A nanobody against the regulatory protein ArsR

Our target was the regulatory protein ArsR: MEQVNAILALAALAQSTRLETFRLLVRHEPDGLPAGDIARALAVPHNTMSTHLNILARAGLVSSERRSRLIVYRADVSRLRDLTLFLVQDCCGGNADLCAPLVEALNPCRSSEKVAP

Our starting nanobody was: ELQLVESGGGLVQAGGSLTVSCAASGDISGIEIMGWSRQAPGKERELVAEIDSDGDTDYADTVKGRFTISRDNAKNTLYLQMNSLKPEDTAMYYCAATQKKGGYLLEHWGQGTQVTVSG

Folding the sequences together gives this model.
Amino acid sequence: MEQVNAILALAALAQSTRLETFRLLVRHEPDGLPAGDIARALAVPHNTMSTHLNILARAGLVSSERRSRLIVYRADVSRLRDLTLFLVQDCCGGNADLCAPLVEALNPCRSSEKVAP
Amino acid sequence: ELQLVESGGGLVQAGGSLTVSCAASGDISGIEIMGWSRQAPGKERELVAEIDSDGDTDYADTVKGRFTISRDNAKNTLYLQMNSLKPEDTAMYYCAATQKKGGYLLEHWGQGTQVTVSG
């Protein structure tokens, strides 16, 4: 992930409605939600919600699909993964002890045990 | 940034006619669909009519035969000609556009123009 794209993603999430939108869409995987349903859930005007969704889409944090006459939005979890890797990759560049607690914290649903150093 | 500005709303007598307009400005590239939706007080926003880039139109059943959507590409202006207006047509009318940018779709809305049908 390029630094300019990481900054764009961070800036897009640095607003309360956009942050809650992203989290709401994660909870609604894999179906997604149309803009009207998101606006209703967050109690914001429809036009305001569309502006926020466009900002998130430009940052690659949501994807959209036209289903009949509706645009349905989904969280782009792969963009979140890429951003997370960008943020921690310099930390883990040669110091596994520094990053091991972070990796453990990011994997709450692990199916296998990781041996601590 | 794509901007949509509606105009032409107002008060009209039942049975009358009115044309609302939507001027598109700014970054107008990639518009695939434009349309009109309306919202009456206490009701959900509903699609009224839409037109795609090929000129194909689609109308809500409640307005078929009475309303005509058209687009002037030279002026980047969308129109809704409303004939045989009924009090039930009273609503805020919103212009909308779907714009494709790279691999994603953007949805844009105007602020709306009020249409009030009396009588």

The site spanned a helical face of the target, including His46, Asn47, Ser50, Asn54 and Arg58, and the neighbouring strands and loop from Ser63 to Tyr73. The nanobody met the helical face with its framework, reached target Arg66 and Arg69 with CDR1 and CDR2, and laid CDR3 across both helix and strands. Residues are numbered sequentially along each chain, without an antibody numbering scheme.

Every structure and outcome here is a computer prediction, untested by experiment. Each design was made from the best one so far, which I'll call the baseline, and compared with it.

We began in CDR3 with E107F, which was predicted to be very harmful. The binder's Glu107 had hydrogen-bonded to target Ser50, bonded through its backbone to Asn54 and rested against Ile71. With phenylalanine, the nanobody could not be placed reliably, so there were no new contacts to read. A bulky ring with no hydrogen-bonding group plausibly fitted this partly polar spot poorly.

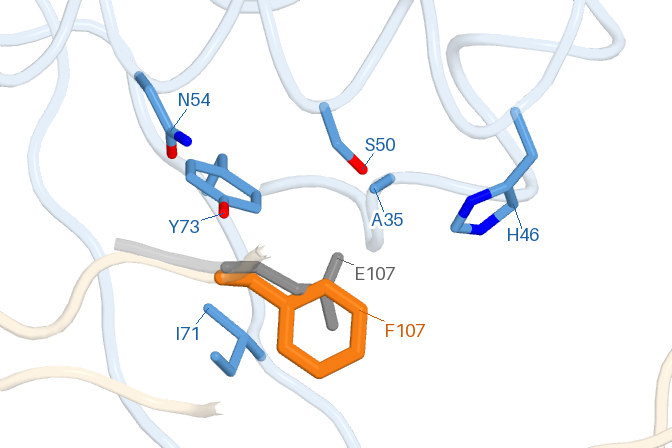
E107F laid onto the baseline's pose, with the old side chain gray, the new one orange and target residues, including Ser50, Asn54 and Ile71, blue. Each close-up shows one of several predicted models, with close polar atoms joined by dashes; the discussion ignores those that don't recur across predictions.

Y104N, also in CDR3, was predicted to be harmless, with no clear gain. Tyr104 had leaned on target Ala57, and asparagine kept that contact while adding a hydrogen bond to the alanine's backbone. The new bond may only have made up for the lost ring. The baseline kept its tyrosine.

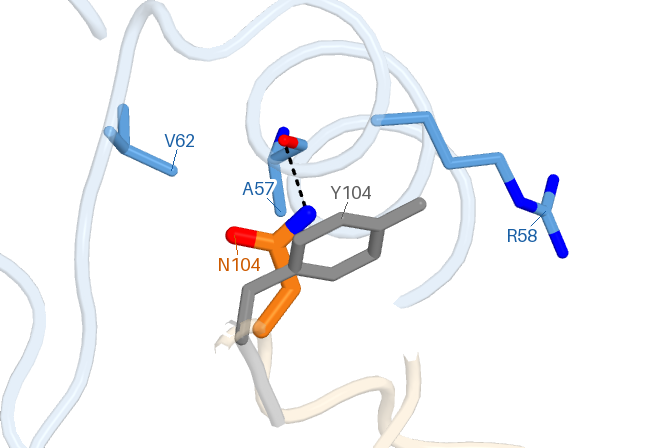
Y104N beside target Ala57, Arg58 and Val62.

For L106N, the predicted effect was negative. Leu106, in CDR3, had nestled against Asn54 and Arg58 on the target's helix, whereas the asparagine variant had no dependable binding geometry. Leucine can cover the hydrocarbon stretch of an arginine side chain, and a small polar amide was probably a poor substitute.

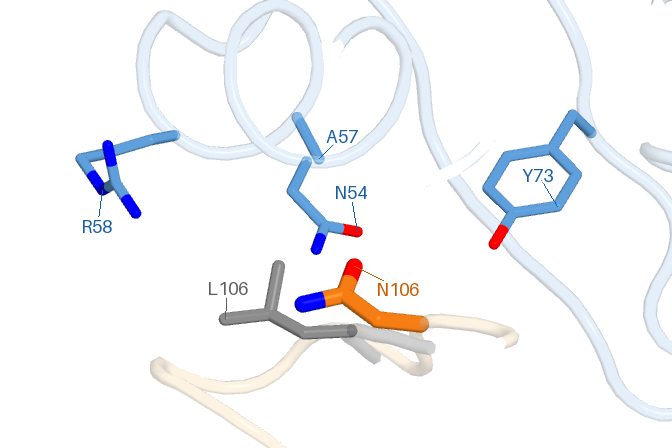
L106N with target Asn54, Ala57, Arg58 and Tyr73.

T98H, near the start of CDR3, had a neutral predicted effect. Threonine and histidine both lay against target Ile71. That suggested some room for a larger side chain, but the ring found no new partner, and Thr98 stayed.

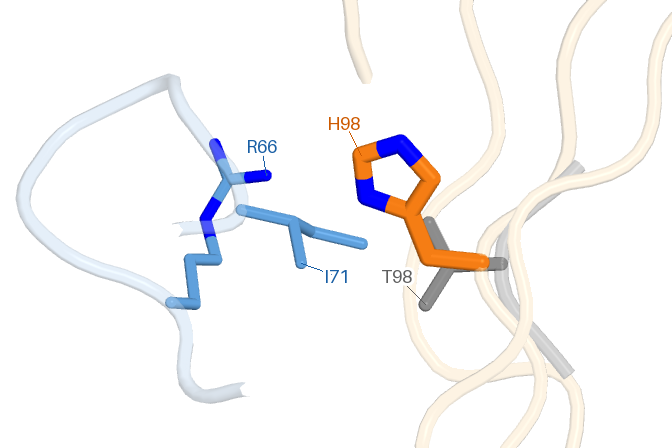
T98H near target Arg66 and Ile71.

E107D was predicted to be harmful. Glutamate's contacts with target Ser50, Asn54 and Ile71 gave way to an uncertain complex. Aspartate carries the same charge on a chain shorter by one carbon, so charge alone appeared insufficient, and reach probably mattered.

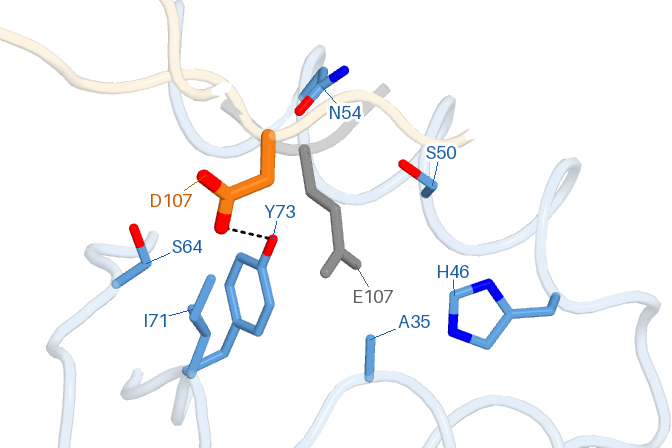
E107D among target residues including Ser50, Asn54, Ser64 and Ile71.

With E107S, the predicted effect was negative, and the nanobody's position on the target was again unresolved. Serine can form hydrogen bonds, but it is short and uncharged. Presumably it could not both reach target Ser50 and lie along Ile71 as glutamate had.

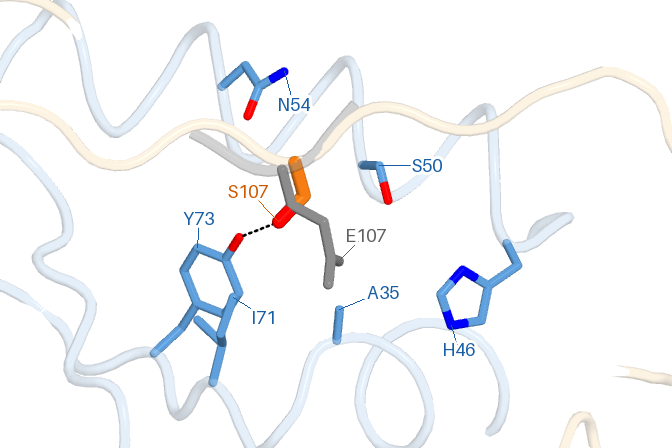
E107S with target residues including His46, Ser50, Asn54 and Ile71.

E107I had a strongly negative predicted effect and yielded no trustworthy arrangement of the complex. Isoleucine might seem a natural partner for target Ile71, but it branches close to the backbone and offers Ser50 no polar group. Hydrophobicity apparently could not replace what glutamate supplied.

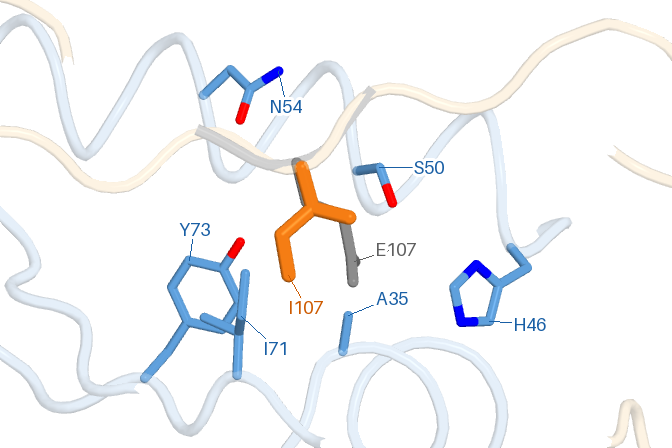
E107I laid onto the baseline's pose, near target Ser50, Asn54, Ile71 and Tyr73.

The mutation E107Y was predicted to be harmful. Tyrosine has both length and a hydroxyl, yet its contacts could not be assigned with confidence. Taken together, the substitutions suggested that the space between target Ser50 and Ile71 suited glutamate's particular combination of a slim, flexible stem and a charged tip.

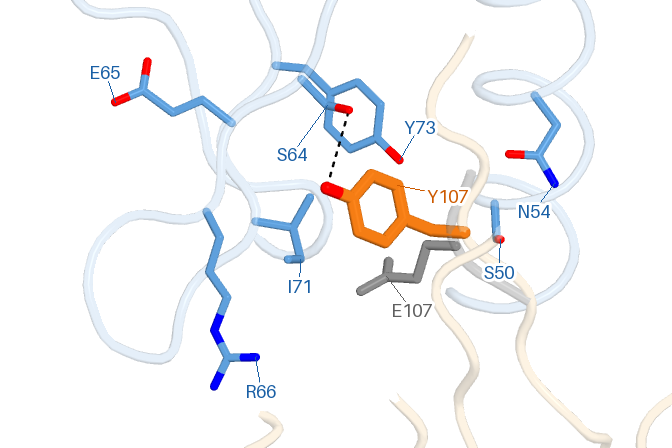
E107Y with target residues including Ser50, Asn54, Arg66 and Tyr73.

L106F was predicted to be very harmful. Where leucine had fitted against target Asn54 and Arg58, phenylalanine left the docking in doubt. Since both side chains are hydrophobic, the likelier difficulty was the size and flat shape of the ring.

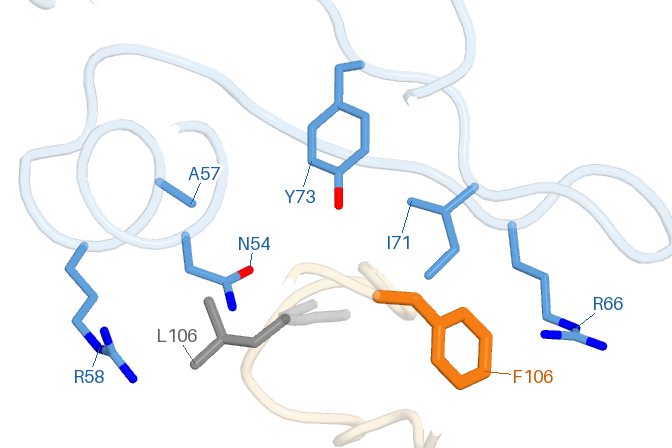
L106F laid onto the baseline's pose, with target residues including Asn54, Ala57 and Arg58.

For L106H, the predicted effect was strongly negative. Histidine could in principle hydrogen-bond to target Asn54, but no reliable complex emerged. Both rings had fared worse here than asparagine, which pointed to a snug space beside target Asn54 and Arg58, best filled by an aliphatic side chain. The starting nanobody was still the baseline.

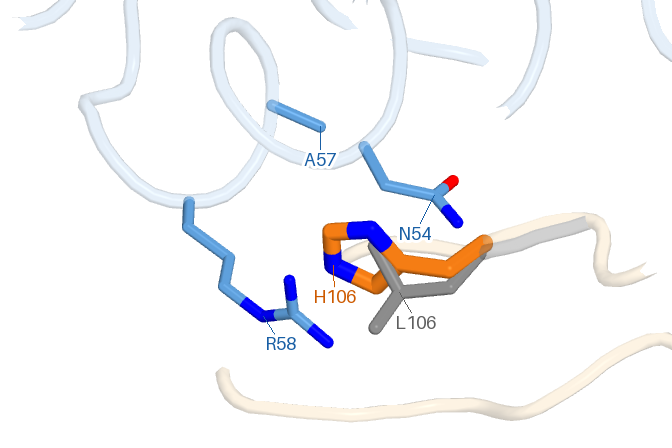
L106H laid onto the baseline's pose, beside target Asn54, Ala57 and Arg58.

K101F, in CDR3, was predicted to be helpful. Lys101 had made no lasting contact with the target, while phenylalanine settled against Arg58. An aromatic ring pairs well with arginine, and removing a positive charge near it may also have helped. Elsewhere, the backbone of binder Tyr59 in CDR2 gained a hydrogen bond to target Arg69. This design became the baseline.

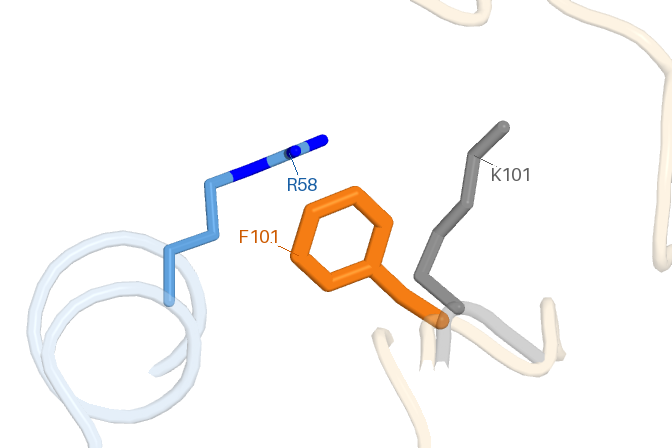
K101F beside target Arg58.

In CDR1, I33Y had a positive predicted effect and was carried forward. Isoleucine and tyrosine both pressed against target Arg66, so a change of partner did not explain the gain. One possibility is that the ring offered the arginine's flat, charged end a broader surface and a cation–π attraction.

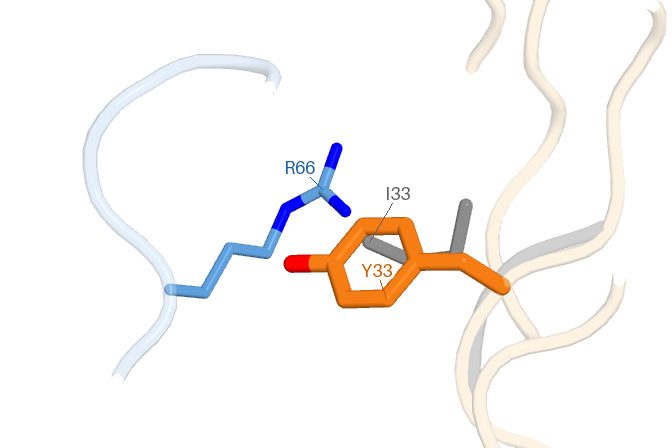
I33Y beside target Arg66.

The combination Y33V+Y104T+L105Y was predicted to be helpful. Val33 kept the contact with target Arg66. Tyr104 had by now shifted onto target Gly60 and Ser63; threonine stayed against Ser63 and hydrogen-bonded to both the backbone and the side chain of Ser64. Tyr105 preserved the backbone bond that leucine had made to target Ser64 and added packing against Glu65. A closer fit of CDR3 along this strand was a plausible reason, though this design alone could not credit any single mutation. All three entered the baseline.

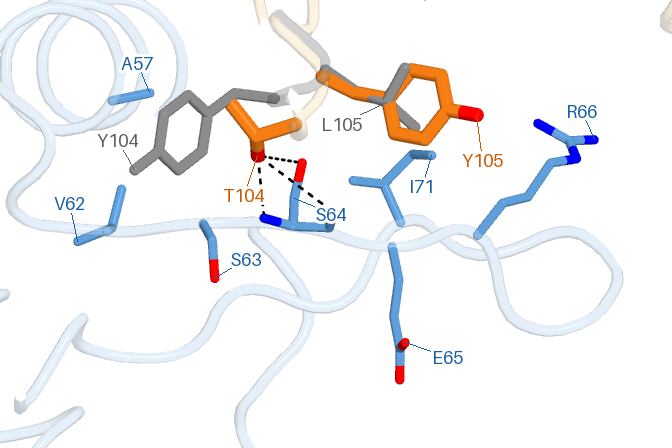
Y104T+L105Y with target residues including Ser63, Ser64 and Glu65.

T104Q was predicted to be harmful. Glutamine still touched target Ser63 and bonded to the backbone of Ser64, but the bond to that serine's side chain was lost. Binder Tyr105 gained packing against target Ser64 and Ile71, which did not make up the difference. Threonine's hydroxyl, held close to the main chain, seemed better placed than a long, mobile amide.

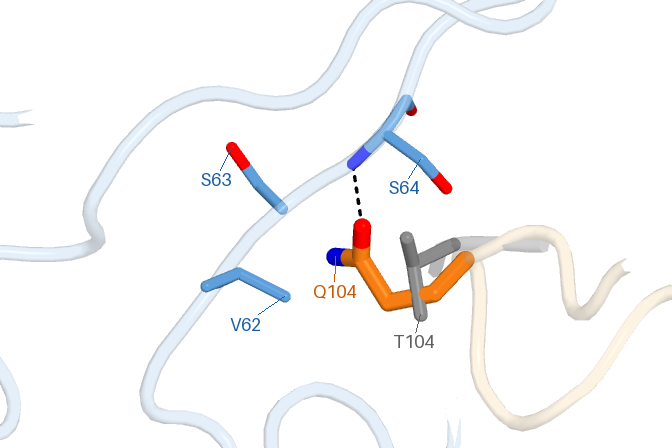
T104Q with target Val62, Ser63 and Ser64.

For T104Y+Y105S+H108S, all in CDR3, the predicted effect was strongly negative. Tyr104 lost threonine's hold on target Ser63 and Ser64 and only grazed Ala57. Ser105 lost the backbone bond to target Ser64 and the packing against Glu65, merely brushing Ala57 and Ser64. His108 had been in faint contact with target Asn54 and Arg58, and serine kept only a light touch on Asn54. Binder Phe101 also came off target Arg58. Much of the loop appeared to have loosened, though no single mutation could be blamed.

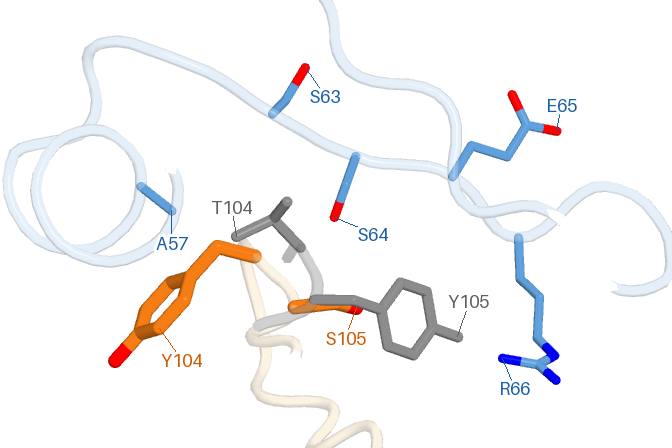
T104Y+Y105S with target Ala57, Ser63, Ser64, Glu65 and Arg66.

Y105A had a negative predicted effect. Alanine kept the backbone hydrogen bond to target Ser64, as leucine and tyrosine had, but no longer reached Glu65. This separated the position's backbone role from its side-chain role and suggested that the tyrosine side chain contributed in its own right. The baseline retained Thr104 and Tyr105.

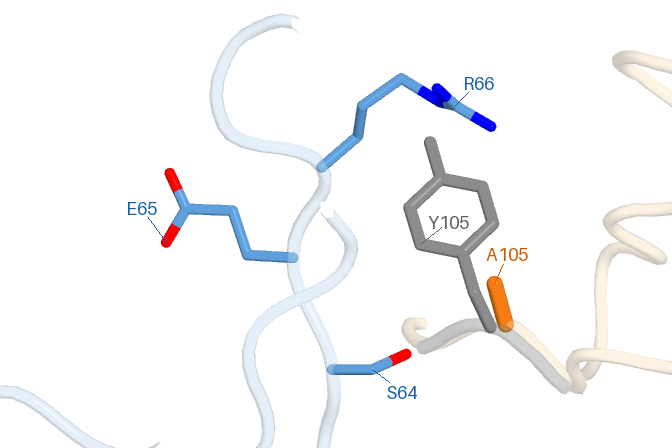
Y105A with target Ser64, Glu65 and Arg66.

V33Y was predicted to be helpful and became the baseline. The restored tyrosine lay against target Arg66, as valine had. Over in CDR3, Tyr105 gained packing against target Ile71, and Glu107 against target Tyr73. Tyrosine had now outperformed both isoleucine and valine at this position, so the earlier combination containing Y33V had probably succeeded despite that mutation.

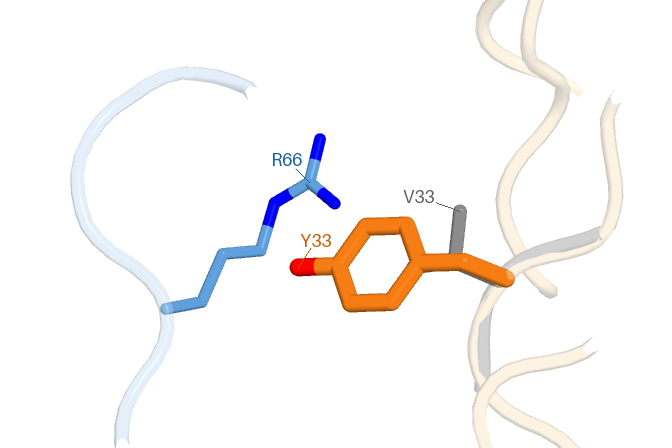
V33Y beside target Arg66.

G103W, in CDR3, was predicted to be harmless but brought no clear benefit. Glycine had scarcely reached target Ser64, and the much larger tryptophan did no more. The added bulk probably lay outside the interface, and Gly103 stayed.

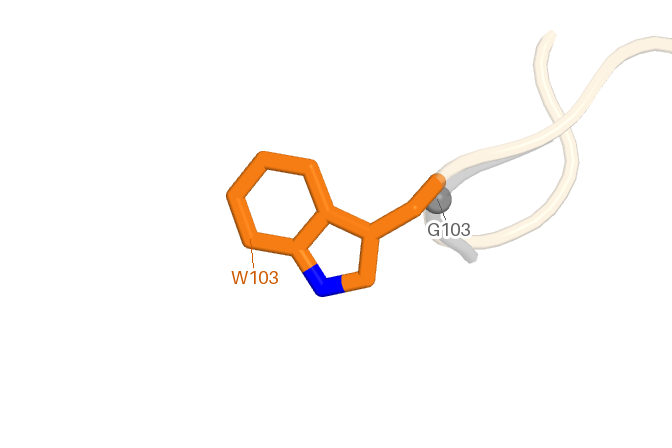
G103W, with no target residue close enough to be drawn.

The best design overall was therefore I33Y+K101F+Y104T+L105Y. Relative to the start, its predicted effect was strongly positive, and its interface was modelled with confidence. Its sequence was: ELQLVESGGGLVQAGGSLTVSCAASGDISGIEYMGWSRQAPGKERELVAEIDSDGDTDYADTVKGRFTISRDNAKNTLYLQMNSLKPEDTAMYYCAATQKFGGTYLEHWGQGTQVTVSG

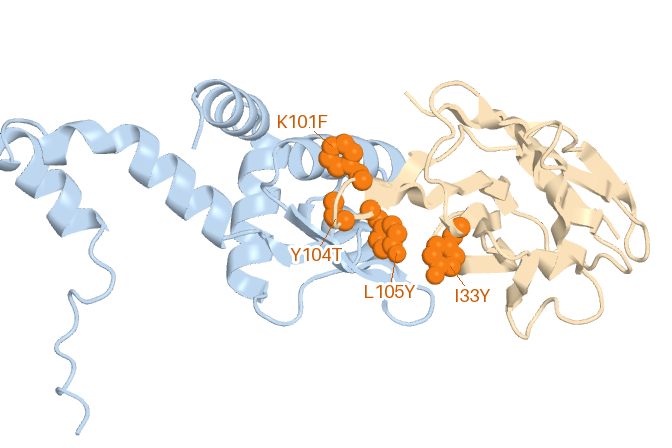
The whole final complex, with the target pale blue, the binder pale orange and the side chains that differ from the start as orange spheres.

So what did this target want from a binder? The predictions favored aromatic rings against its arginines, with binder Tyr33 on Arg66 and binder Phe101 on Arg58. Along the target's strand, they favored a short hydroxyl side chain, Thr104, bonding to Ser64, followed by Tyr105, which held Ser64 through its backbone and covered Glu65 and Ile71. They also favored keeping the binder's aliphatic Leu106 against target Asn54 and Arg58, and its long, acidic Glu107. In the final complex, that glutamate kept its contacts with target Asn54 and Ile71 and hydrogen-bonded to Tyr73 in place of Ser50.

Around these lay contacts that no mutation tested. Binder Glu50 and Asp58 formed salt bridges with target Arg66 and Arg69, respectively, and binder Leu47 and Tyr59 also met Arg69. The framework's Arg45, Trp109 and Gly110 between them engaged target His46, Asn47 and Ser50.

In the binder, extra bulk at positions 98 and 103 brought no predicted gain. The predictions argued against exchanging Thr104 for glutamine or trimming away the ring of Tyr105. Above all, they favored leaving Leu106 and Glu107 alone, since every replacement tried there, even a chemically close one, was predicted to be harmful.